# A nanobody against a META domain-containing protein

The target was a META domain-containing protein from Actinomycetota.

Target sequence: MRKIVLSVIASAALFLAGCTNPPVQSFEGKWLLTSATDAQGTWADGVVGATLVTIEDDHISGQICNNWGGDIAITGSTVVVGSLYSTKMACDKPDGIMDLEMRFLDDLSLVTSIELVDGTLHLSGGPVDLEFVSDPTS

Starting nanobody, numbered sequentially along its chain: QVQLQESGGGLVQAGGSLRLSCAVSGITGIPYQTYWYRQAPGKQRELVAIILGSGKTVYADSAKGRFTISRDNTKNTVYLQMDNLKPEDTAVYYCNAAVRSEHYWGQGTQVTVSS

Co-folded model of the target and the binder:
Amino acid sequence: MRKIVLSVIASAALFLAGCTNPPVQSFEGKWLLTSATDAQGTWADGVVGATLVTIEDDHISGQICNNWGGDIAITGSTVVVGSLYSTKMACDKPDGIMDLEMRFLDDLSLVTSIELVDGTLHLSGGPVDLEFVSDPTS
Amino acid sequence: QVQLQESGGGLVQAGGSLRLSCAVSGITGIPYQTYWYRQAPGKQRELVAIILGSGKTVYADSAKGRFTISRDNTKNTVYLQMDNLKPEDTAVYYCNAAVRSEHYWGQGTQVTVSS
């Protein structure tokens, strides 16, 4: 006769209710660039353009001309941006899009801080300051 | 319960002006962001303008210099003043409010600019 072991694991389901860590801020979503400043000055201000950024599953990505992305690690307001990949297409429209893409990705690689202030996302590091608003259309 | 209602759309000749209104209800004592979007036939919905809770304004390139977003706090109404209208401004215009990280859409108002 085999002994039937009734493992009562009824209390395991309540452990998720005990997740008392306040997930106060989530940076996940789609974000529209509204301001960009770096060591060479402000290059976007008051203009919403082709720079749409997705933050999801510890990953940041988008498409300006090329599909680009990389892993991120967020602890509080500190962010580590991993190596950024990009596809190698050439785009000639709109004018200057390849220069914009390069400048944005170079700036993004310098980011060390992430904050959400009154619905505005701030990515900053050294001379770099990138500001975004949430994109509701996704 | 947050609700948005657009008004002020219609037919206008090129070069003319139109003022859209977005009446916001169900928000008490909290700053909120308001967005204007538009969607032309066969095109993707695109951002036109934003007014932040602080009053800072942001414009798309297509709107800059011709459109002005503003807010009247006494009426809880956000306006989009559209001047020097062109046929390519023809679209359904939508307002959107961001409140406590949640977005709310209005039903849209049609703007038609004839040549």

All structures and binding effects described here were computed rather than measured.

## 1. Ile50Val

Ile50Val rendered the binder less sticky toward the target in the prediction. Ile50, in CDR2, had rested against the target's strand residue Val133. The mutant had no reliable pose, but losing a methyl group may have loosened this hydrophobic contact.

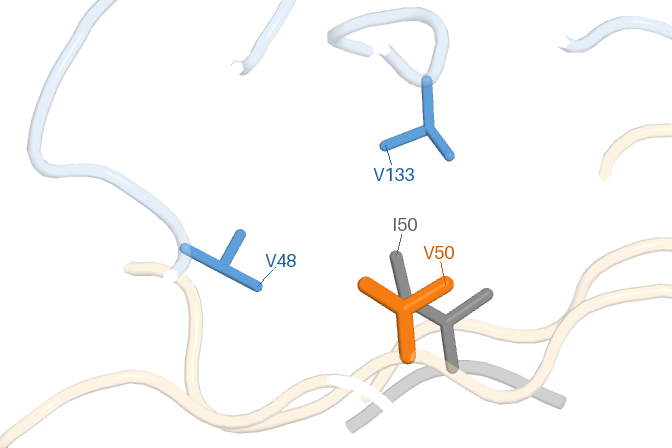
Ile50Val, with the old side chain gray, the new one orange, and target Val48 and Val133 blue. In every panel, a dashed line is a polar contact in that particular model; the description keeps to bonds found in a majority of the models.

## 2. Ala98Asn

Following Ala98Asn, the target was predicted to be bound far better. Alanine at this CDR3 position had made no lasting contact, whereas asparagine's amide hydrogen-bonded to target Ser134, probably anchoring the loop. CDR2 also gained contacts: Lys56 formed a salt bridge with target Asp45, Val58 met target Val48, and Tyr59 bonded backbone to backbone with that same valine. The mutant became the working design.

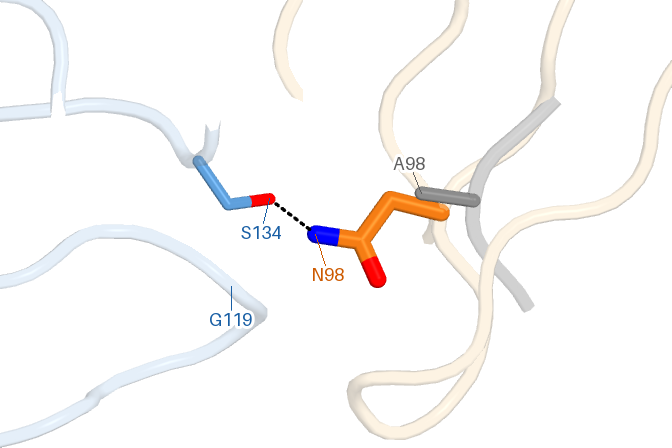
Ala98Asn with target Gly119 and Ser134.

## 3. Gln33Tyr and Tyr35Trp

With Gln33Tyr and Tyr35Trp in CDR1, predicted binding weakened sharply. Gln33 had hydrogen-bonded to target Thr120 and the backbone of Asp118 and Gly119. Tyr35 had lain against target Val133 and bonded to the Ser134 backbone. Larger rings may have disrupted these bonds, though no dependable pose emerged.

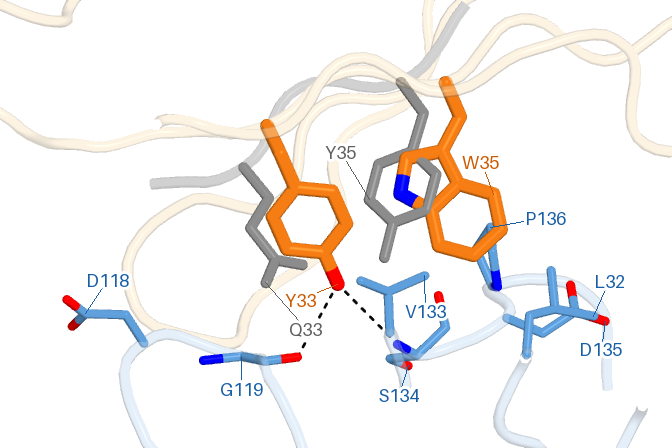
Gln33Tyr and Tyr35Trp with target residues including Asp118, Gly119, Val133 and Ser134.

## 4. Val58Ala and Asn96Arg

Together, Val58Ala and Asn96Arg pushed computed binding steeply downward. Val58 had covered target Thr34 and the Gly46–Val48 loop, while Asn96 in CDR3 had touched target Pro136. The mutant could not be placed reliably; lost nonpolar surface or arginine's bulk could have been responsible.

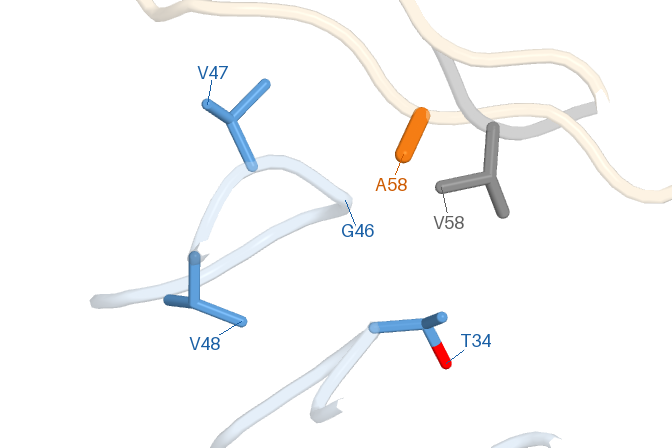
Val58Ala with target Thr34, Gly46, Val47 and Val48.

## 5. Gln33Arg

Modelling Gln33Arg suggested much poorer binding, and no trustworthy pose was found. Although target Asp118 is acidic, glutamine had bonded to its backbone. This lone mutation implied that a compact, neutral amide suited the site better than a long cation.

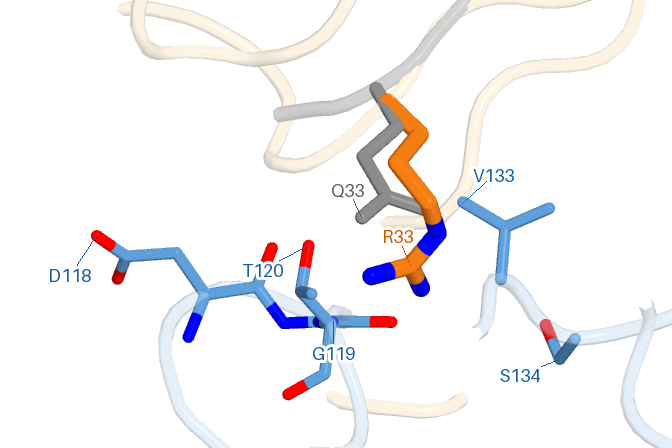
Gln33Arg laid onto the earlier pose, with target Asp118, Gly119, Thr120, Val133 and Ser134.

## 6. Gln33Met, Tyr59Leu and His103Phe

With Gln33Met, Tyr59Leu and His103Phe in place, the binder was predicted to underperform the working design badly. Methionine could not replicate Gln33's hydrogen bonds, nor phenylalanine the bond from His103 in CDR3 to target Ser134. Tyr59 had bound target Gly46 and Val48 through its backbone, which leucine shares. The polar losses were thus likelier causes, though the pose was uncertain.

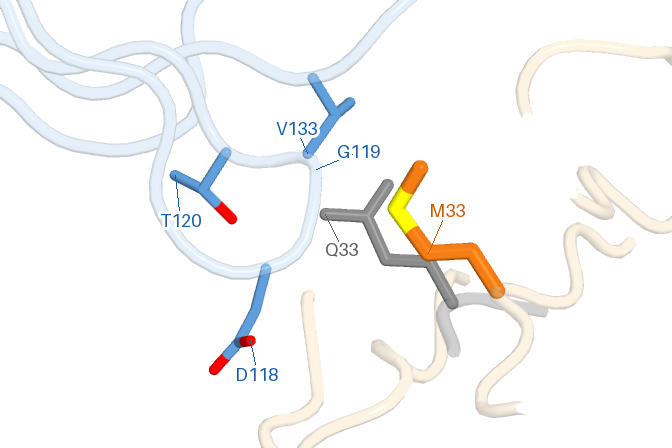
Gln33Met with target Asp118, Gly119, Thr120 and Val133.

## 7. Pro31Gly and Leu52Asp

Pro31Gly and Leu52Asp made the modelled binder less adherent. Pro31 in CDR1 had leaned on target Asp118, which glycine only grazed. Leu52 in CDR2 had brushed target Thr120 and Val133, whereas aspartate held no contact. Lost packing, a floppier loop or added negative charge may have contributed.

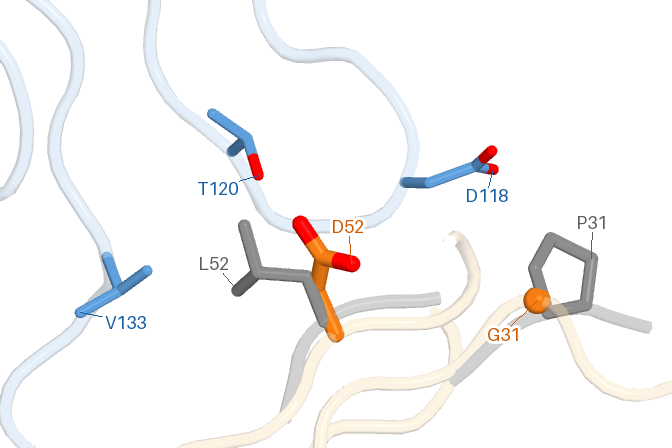
Pro31Gly and Leu52Asp with target Asp118, Thr120 and Val133.

## 8. Tyr35Ile, Leu52Phe and Lys56Val

Following Tyr35Ile, Leu52Phe and Lys56Val, the target was expected to be held far more weakly. The mutations removed Tyr35's hydrogen-bonding hydroxyl, enlarged a marginal contact residue, and erased the charge that paired Lys56 with target Asp45 and Glu131. Without a credible pose, their effects remained unresolved.

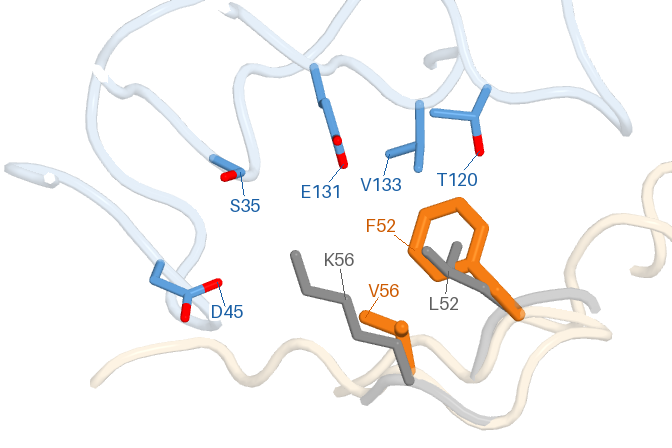
Lys56Val and Leu52Phe laid onto the earlier pose, with target residues including Asp45, Glu131 and Val133.

## 9. Tyr32Asp, Thr57Ala and Val99Ile

With Tyr32Asp, Thr57Ala and Val99Ile, predicted binding improved. Unlike tyrosine, Asp32 in CDR1 touched target Asp118, despite their like charges. Ala57 lost threonine's faint contact with target Gly46, and position 99 stayed disengaged.

Elsewhere, Gln33 gained target Val133 but lost its Thr120 bond, and Tyr35 gained target Pro136. Ile50 left target Val133, and Lys56 released target Glu131. These mixed changes did not clearly explain the improvement. All three mutations entered the working design.

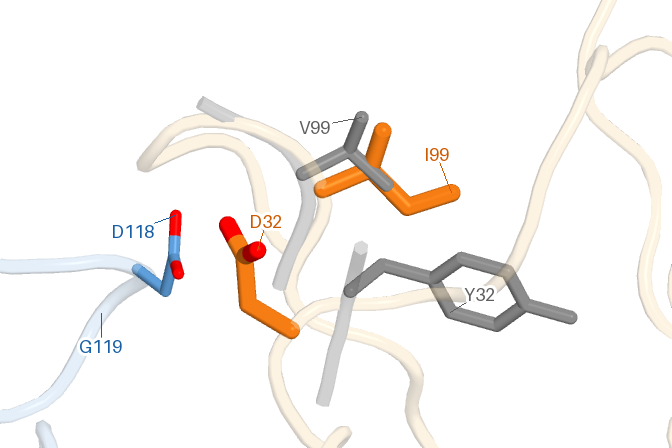
Tyr32Asp and Val99Ile with target Asp118 and Gly119.

## 10. Asp32Tyr, Tyr59Lys and Asn96Asp

Asp32Tyr, Tyr59Lys and Asn96Asp drove computed binding far downward, leaving no convincing pose. The reversion replaced a residue touching target Asp118, lysine replaced a tyrosine then only skimming target Gly46 and Val47, and Asp96 introduced charge where asparagine had met target Pro136. No single cause could be assigned.

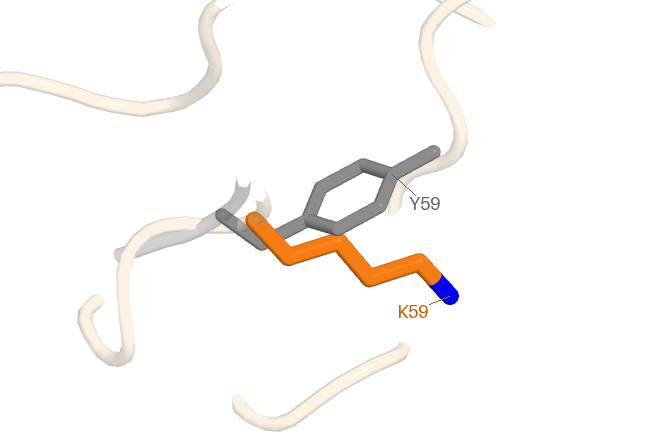
Tyr59Lys laid onto the earlier pose, with no target residue near enough to draw.

## 11. Asp32Gln, Tyr35Thr and Val58Pro

Modelling Asp32Gln, Tyr35Thr and Val58Pro indicated much poorer binding. Gln32 still touched target Asp118, without repulsion, and Pro58 kept target Thr34 and Gly46 but lost Val47. Thr35, presumably too short, lost all of tyrosine's contacts.

Gln33 exchanged its bond to the target's Asp118 backbone for one to Ser134 and stopped packing against Gly119 and Val133. Restored contacts from Ile50 to target Val133 and Lys56 to target Glu131 evidently did not compensate.

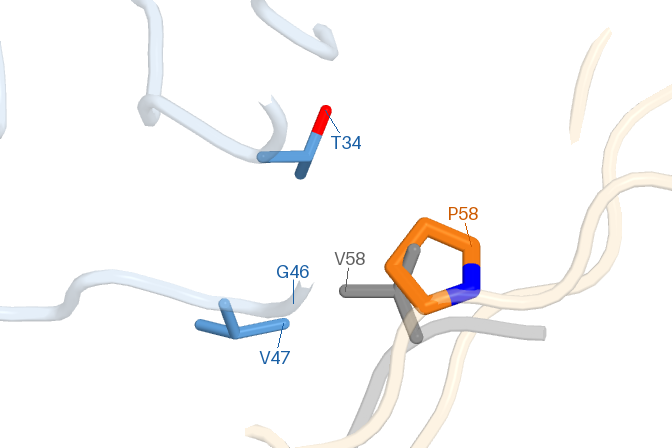
Val58Pro with target Thr34, Gly46 and Val47.

## 12. Gly29Ser and Gly53Lys

With Gly29Ser and Gly53Lys in place, the binder was predicted to outperform the working design. Neither glycine had engaged the target, nor did Ser29 in CDR1. Lys53 in CDR2, however, lay against target Asp118 and formed a salt bridge with it, while binder Asp32 gained contact with target Gly119. Charge pairing was a plausible explanation, although lysine was not tested alone. Both mutations were carried forward.

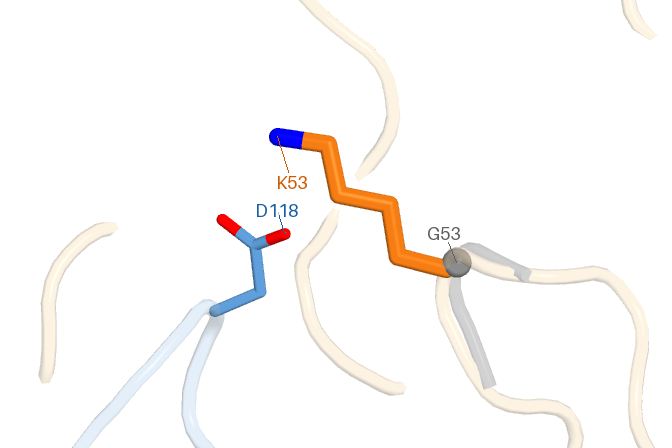
Gly53Lys with target Asp118.

## 13. Asn98Met

Asn98Met left the binder less sticky in the model. By then, Asn98 only brushed target Gly119 and Ser134. Methionine packed against Gly119, but the salt bridge from Lys53 to target Asp118 disappeared, suggesting that the longer side chain gained contact at a greater cost nearby.

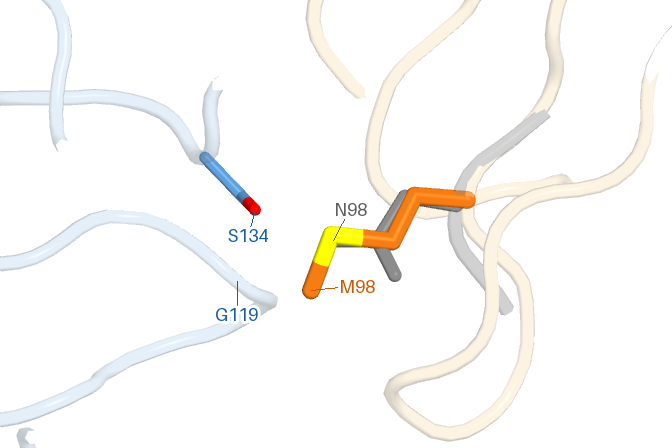
Asn98Met with target Gly119 and Ser134.

## 14. Leu52Ile, Ala57Gly and Tyr59Gln

Following Leu52Ile, Ala57Gly and Tyr59Gln, the target was predicted to be bound less well. Ile52 grazed target Val133 as leucine had, while Gly57 lost alanine's slight touch on target Gly46. Gln59 kept the backbone bond to Gly46 but lost that to target Val48, perhaps because CDR2 was less firmly shaped.

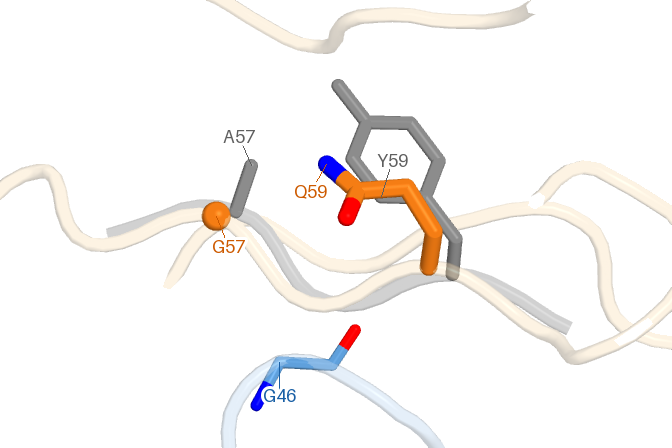
Tyr59Gln and Ala57Gly with target Gly46.

## 15. Tyr35His and Tyr59Phe

With Tyr35His and Tyr59Phe, computed binding weakened greatly. Phe59 preserved the backbone bonds to target Gly46 and Val48. His35 retained target Pro136 but lost Val133 and the Ser134 backbone bond. Binder Asp32 and Gln33 also stopped packing against target Gly119, and Gln33 lost its bond to target Asp118. The shorter ring at position 35 was therefore the likelier cause.

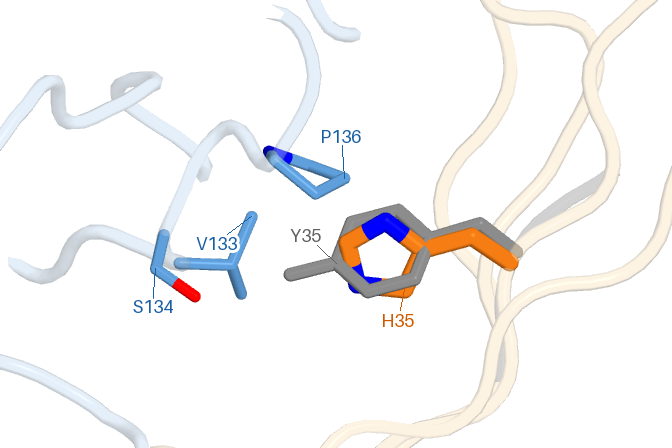
Tyr35His with target Val133, Ser134 and Pro136.

## What the target wanted

The best design was mutant 12, carrying Gly29Ser, Tyr32Asp, Gly53Lys, Thr57Ala, Ala98Asn and Val99Ile. It had a confidently modelled interface and was predicted to bind far better than the starting nanobody.

Final sequence: QVQLQESGGGLVQAGGSLRLSCAVSGITSIPDQTYWYRQAPGKQRELVAIILKSGKAVYADSAKGRFTISRDNTKNTVYLQMDNLKPEDTAVYYCNANIRSEHYWGQGTQVTVSS

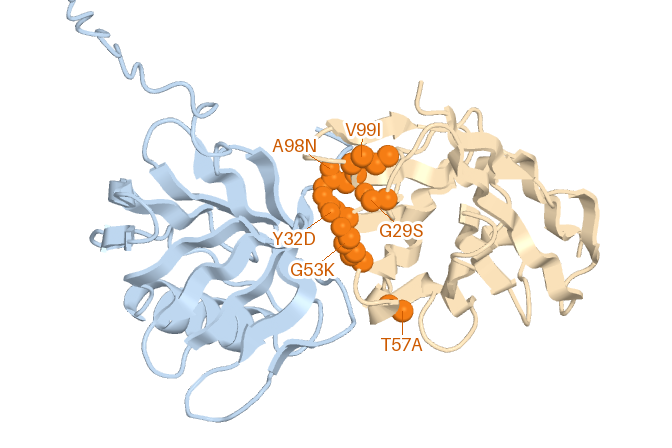
The final complex, with the target pale blue, the binder pale orange and the changed side chains as orange spheres.

Along the target's Val133–Thr137 stretch, the predictions favored a long, hydrogen-bonding aromatic at binder position 35 and polar residues at 98 and 103. Binder Tyr37, Asn96 and Trp105 surrounded target Pro136.

At the target's Asp118–Gly119 loop, they favored glutamine at binder position 33 for backbone bonds and lysine at 53 for the carboxylate. At the target's Asp45–Val48 segment, they favored a positive charge at binder position 56, nonpolar packing from Leu47 and Val58, and backbone pairing from an aromatic residue at 59.

Single mutations argued against arginine at 33, methionine at 98 and shortening Ile50. Combined mutations, less conclusively, warned against replacing Tyr35, changing Val58, putting charge at 96, or trading polar contacts for hydrophobic ones.